# Changing a minibinder against an EVE domain-containing protein

The target is an EVE domain-containing protein from Alphaproteobacteria, possibly a single domain of it.

Target sequence: MNYWLIKSEPFKWSWDDHKKKKVEHWDGVRNYQASNNMKAMEIGDLAFFYHSNEGKEIVGIVQCVSGYYPDPSDAKERFGMVNFKAICDMPNPVTLADIKATKSLQEMALIKQMRLSVGPVRQKEWDTICKMGELSPSALDKAVKEHQKTSNDIGKK

The starting binder has 74 residues: GEEELEEYLDENPKSNEIESDYLLKQIETGGLIKDLTVEEFEKMSLKEQNKIIQDFVDNNPDEILEYVKKKVAQ

The target's site combines helical residues, including Y32, Q33 and N36, with loop residues such as R30, N31, K76, R78, M114 and R115, and strand residues such as K7. All structures and binding outcomes here are computed, not measured. Each mutant is compared with the parent, the best design so far, and all changes are in the binder.

## L to G at position 23

What happens when this helix 2 leucine becomes glycine?

The mutant ranks worse. L23 lies against the target's Y32, and without it no reliable binding mode emerges. Glycine may both remove that packing and loosen the helix.

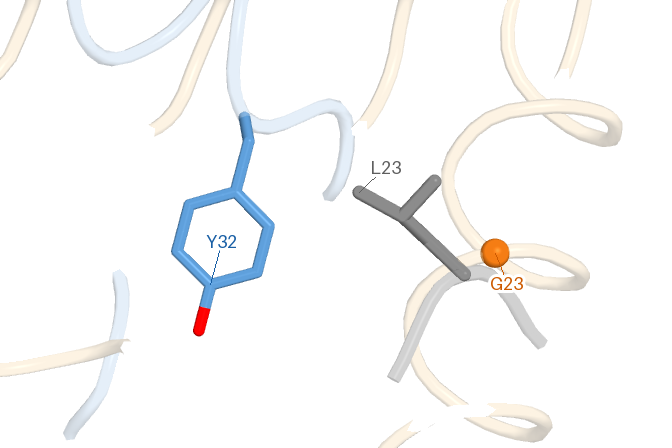
L to G at position 23 beside target Y32, with the old side chain gray, the new one orange and target residues blue. Throughout, dashed lines are the polar contacts of just the one model drawn; some don't hold up in repeat predictions, and the text doesn't count them.

## P to A at position 13, S to L at position 20

How do alanine and leucine fare in helix 2?

The predicted effect is negative, and the binder's placement becomes uncertain. The parent's P13 only grazes target E9, whereas S20 hydrogen-bonds to R30 and R78 and touches Y32 and F79. Leucine may crowd that spot, though either change could be responsible.

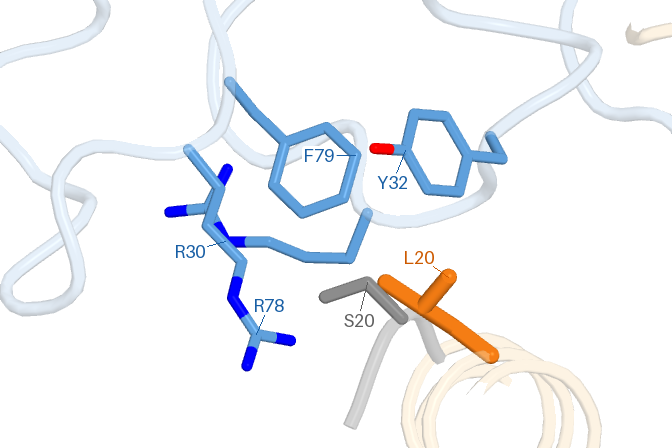
S to L at position 20, with target R30, Y32, R78 and F79.

## L to R at position 23, L to W at position 24

Can arginine and tryptophan replace neighboring leucines?

Together they are expected to hurt. Both leucines rest on the target's Y32, and the mutant finds no dependable pose. Added charge or bulk may disturb this nonpolar patch.

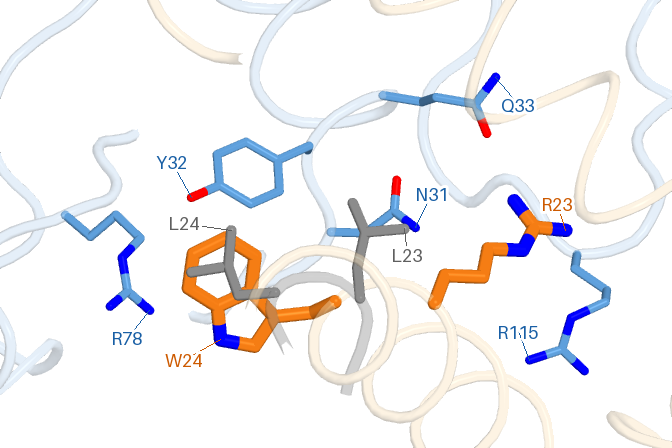
L to R at position 23 and L to W at position 24, overlaid on the parent's pose, with target Y32 and its neighbors.

## K to Q at position 14

What does a neutral glutamine do here in helix 2?

The ranking stays about level. K14 has no stable partner, while Q14 touches the target's N53 and forms a backbone hydrogen bond to it. New contacts need not bring a predicted gain, and the parent stays.

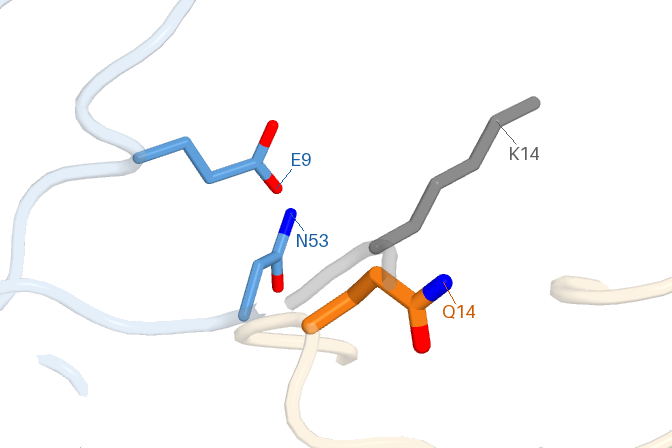
K to Q at position 14, with target E9 and N53.

## E to D at position 6

Does shortening this helix 1 acid matter?

The mutant ranks far better and becomes the parent. E6 simply leans on the target's M114, whereas D6 hydrogen-bonds to M114's backbone and forms a salt bridge with R115. The binder also shifts: its D10 pairs with target K7 and its N16 bonds to N31, while its E17 lets go of N31 and S117. The gain may reflect this whole rearrangement.

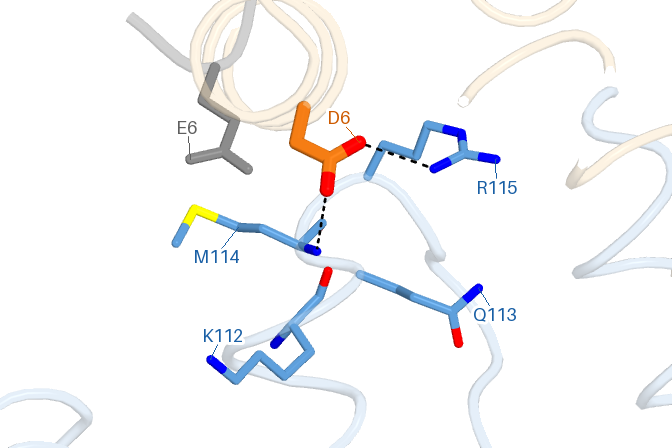
E to D at position 6, with the old binder overlaid on the new pose and target K112, Q113, M114 and R115.

## E to Y at position 11, I to S at position 53

What about tyrosine in helix 1 with serine in helix 4?

The predicted effect is strongly negative. Where E11 only brushes target N53, Y11 presses against K7, E9 and S117. Binder S53 keeps the isoleucine's contact with Q33 but loses Y32. The binder's D6–M114 hydrogen bond and D10–K7 salt bridge also vanish, perhaps displaced by the tyrosine ring.

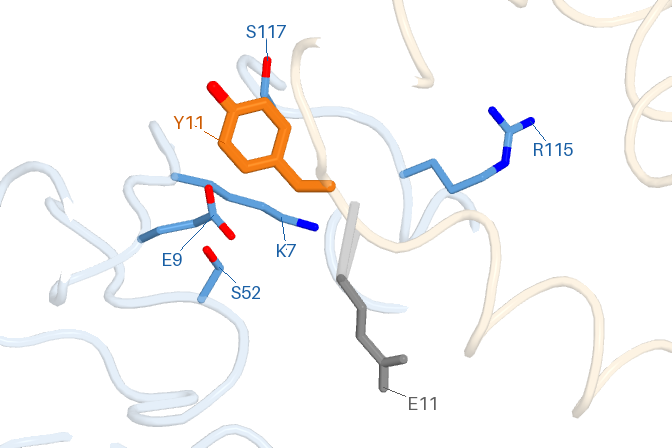
E to Y at position 11, with the old binder overlaid on the new pose and target K7, E9, S52, R115 and S117.

## E to F at position 19, Q to E at position 54

What if helix 2 loses an acid and helix 4 gains one?

The pair is expected to help, and both changes carry forward. F19 gives up the glutamate's bonds to target N31 and R115, hardly reaching N31. E54 keeps the glutamine's hydrogen bonds to Q33 and Q113 and adds a salt bridge with R115, as does the binder's E2. These new pairings may compensate, but neither change is tested alone.

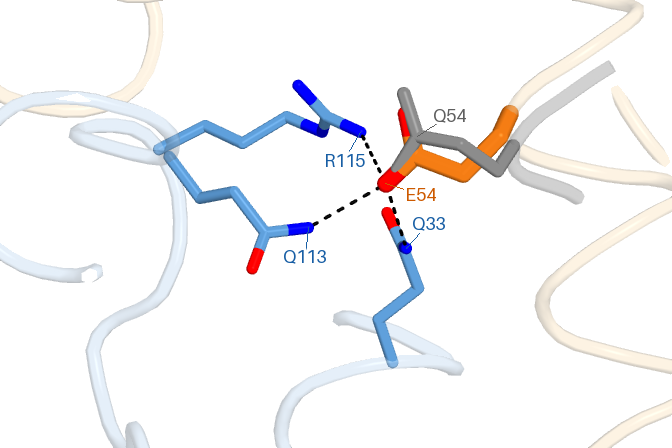
Q to E at position 54, with target Q33, Q113 and R115.

## D to E at position 10

How does a longer acid do at this helix 1 position?

It ranks far worse, with no trustworthy pose. D10 pairs with the target's K7 while lying against M114. Since the charge is unchanged, the extra length probably fits poorly.

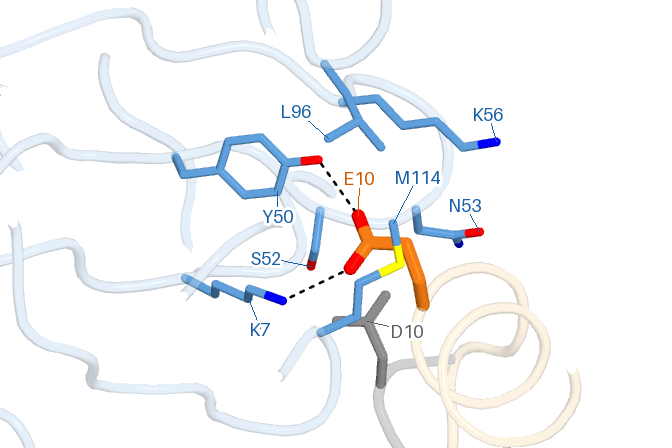
D to E at position 10, with target K7, M114 and surrounding residues.

## D to E at position 21, I to K at position 53

What follows from a longer acid in helix 2 and lysine in helix 4?

These changes are expected to hurt badly, and the model cannot place the binder with confidence. In the parent, D21 bridges target K76 and R78, and I53 sits against Y32 and Q33. Either altered reach or the new positive charge could be the cause.

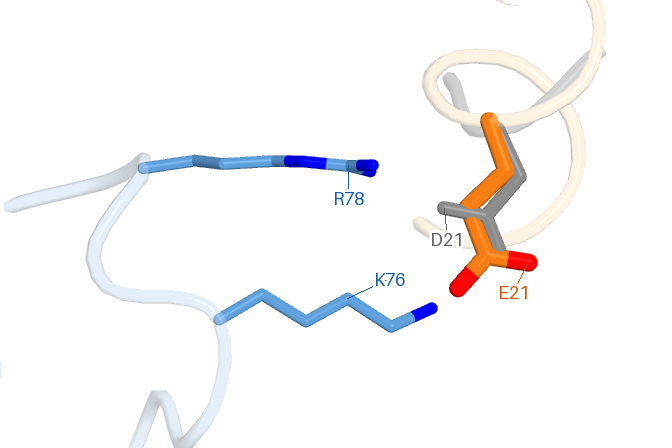
D to E at position 21, overlaid on the parent's pose, with target K76 and R78.

## N to W at position 16

Is there a place for tryptophan here in helix 2?

The predicted effect is sharply negative. W16 still touches target R30 and N31 and reaches R115, but loses the asparagine's hydrogen bond to N31. The binder's V57 also loses contact with R115. Bulk seems a poor substitute for a polar bond here.

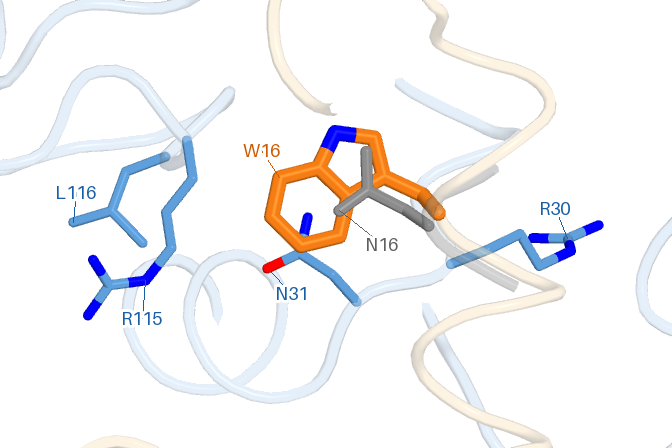
N to W at position 16, with target R30, N31, R115 and L116.

## N to Q at position 16, I to A at position 53

How does a longer amide combine with a smaller helix 4 side chain?

This mutant ranks better and is the new parent. Q16 keeps the hydrogen bond to target N31 and adds one to R115's backbone, plausibly through its longer reach. A53 still touches Q33, although both it and the binder's L23 lose contact with Y32. The credit cannot be divided between the changes.

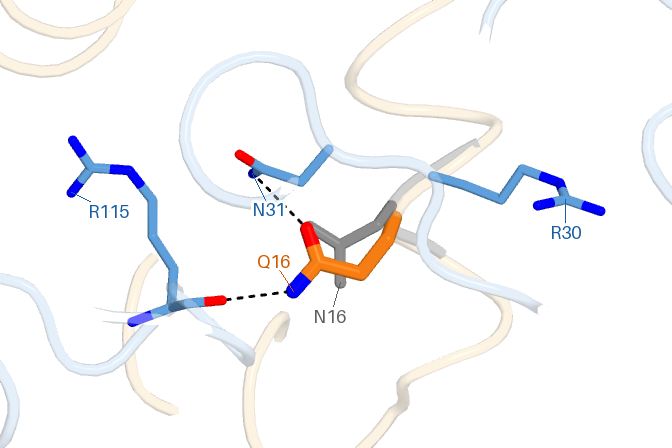
N to Q at position 16, with target R30, N31 and R115.

## D to E at position 6, E to D at position 54

What if these acids in helices 1 and 4 trade lengths?

The predicted effect is roughly neutral, so the parent stays. E6 retains the bonds to target M114 and R115, and D54 keeps those to Q33 and Q113 while pairing with R115. In this setting, either length appears workable.

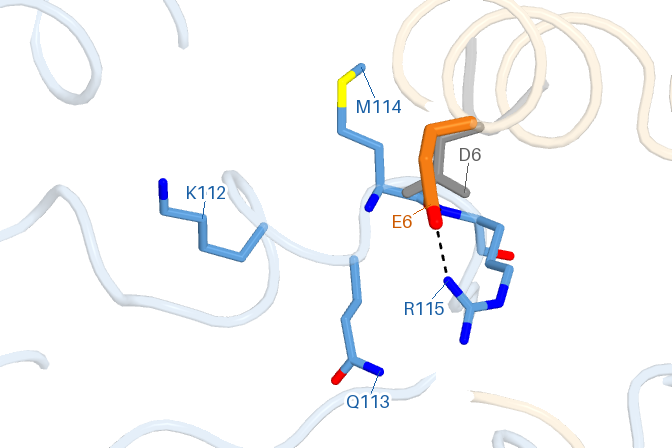
D to E at position 6, with target K112, Q113, M114 and R115.

## A to R at position 53

What does arginine do on this face of helix 4?

It is expected to hurt severely. A53 nestles against the target's Q33, whereas the mutant has no convincing pose. A long, positive side chain probably suits this spot poorly, consistent with the earlier lysine mutant.

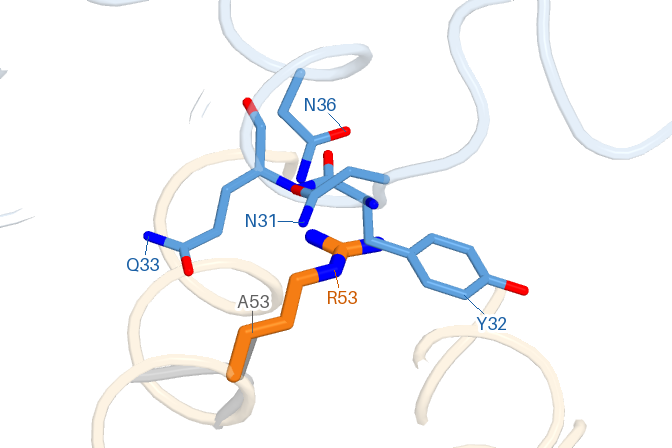
A to R at position 53, overlaid on the parent's pose, with target N31, Y32, Q33 and N36.

## K to E at position 14, L to P at position 46

How do a charge reversal in helix 2 and proline in helix 4 fare?

The mutant ranks about the same, and neither change is kept. Position 14 has no lasting partner either way. P46 keeps the leucine's contact with target N36 but loses K39, a loss perhaps offset by a new hydrogen bond from binder E42 to Y32.

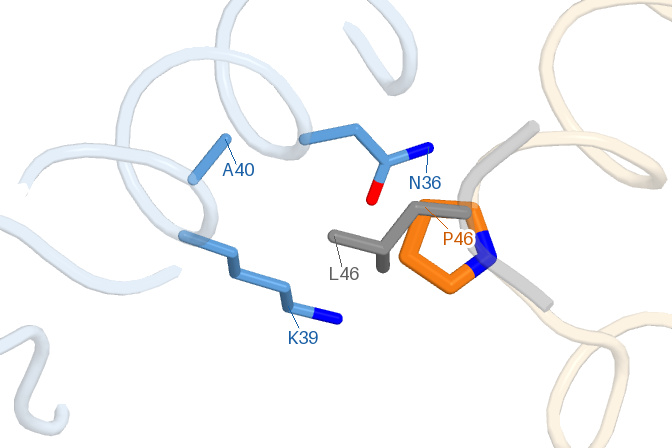
L to P at position 46, with target N36, K39 and A40.

## D to Q at position 6, S to Y at position 20

What about an amide in helix 1 and a ring in helix 2?

The pair ranks far worse and leaves the pose unresolved. Q6 lacks the charge with which D6 pairs with target R115. Y20 puts bulk where serine bonds to R30's backbone beside Y32. Either could explain the drop.

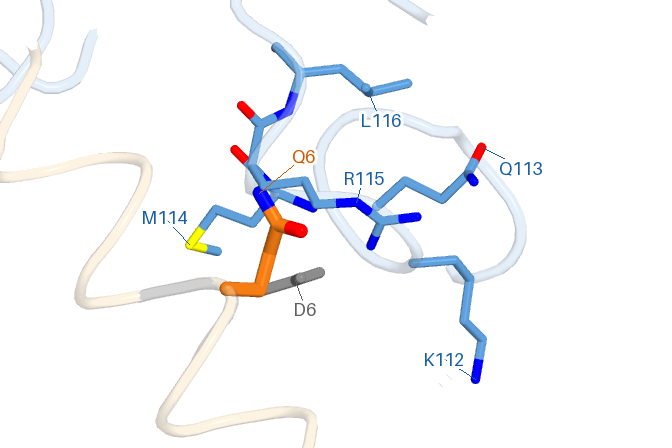
D to Q at position 6, overlaid on the parent's pose, with target K112 through L116.

## D to S at position 10, Q to N at position 16

What happens when both of these polar side chains shrink?

The predicted effect is negative. S10 still touches target M114 but loses the salt bridge with K7. N16 keeps its bond to N31 but not to R115's backbone. Both losses may contribute.

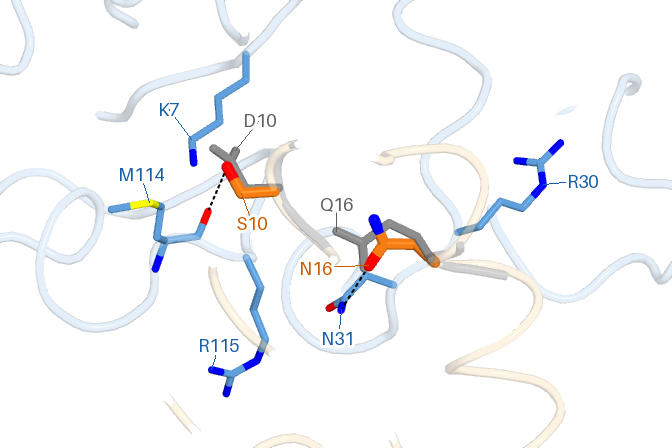
D to S at position 10 and Q to N at position 16, with target K7, R30, N31, M114 and R115.

## The final design

The best design carries D6, Q16, F19, A53 and E54: GEEELDEYLDENPKSQEIFSDYLLKQIETGGLIKDLTVEEFEKMSLKEQNKIAEDFVDNNPDEILEYVKKKVAQ

It ranks far better than the start, and its predicted interface is confident.

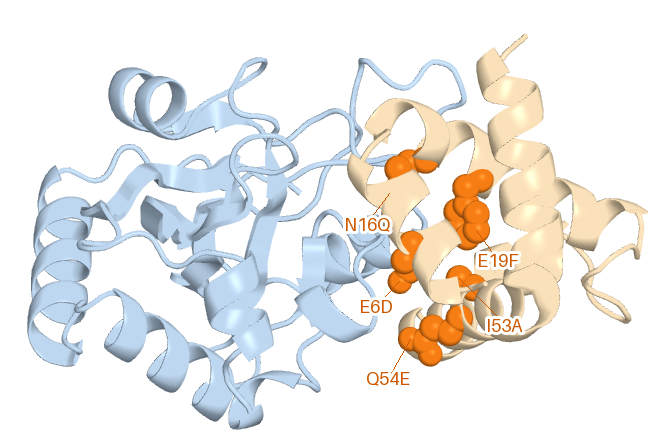
The final complex, with the target pale blue, the binder pale orange and side chains that differ from the start as orange spheres.

## What this target wants

The predictions favor acids facing the target's basic residues: one at binder position 6 for R115, aspartate at 10 for K7, and aspartate at 21 for K76 and R78. They favor an amide at 16, probably glutamine, bonding to N31 and R115's backbone, and either acid at 54 bonding to Q33 and Q113.

Around target Y32 and Q33, the best design has a small serine at 20, leucines at 23 and 24, F41, and alanine at 53, while its Q49 and N50 hydrogen-bond to N36. Positions 14 and 46 appear more tolerant.

Single changes argue against glutamate at 10, tryptophan at 16, glycine at 23 and arginine at 53. Paired changes suggest, less firmly, avoiding bulk at 11, 20 and 24, and keeping the negative charge at 6 and 10.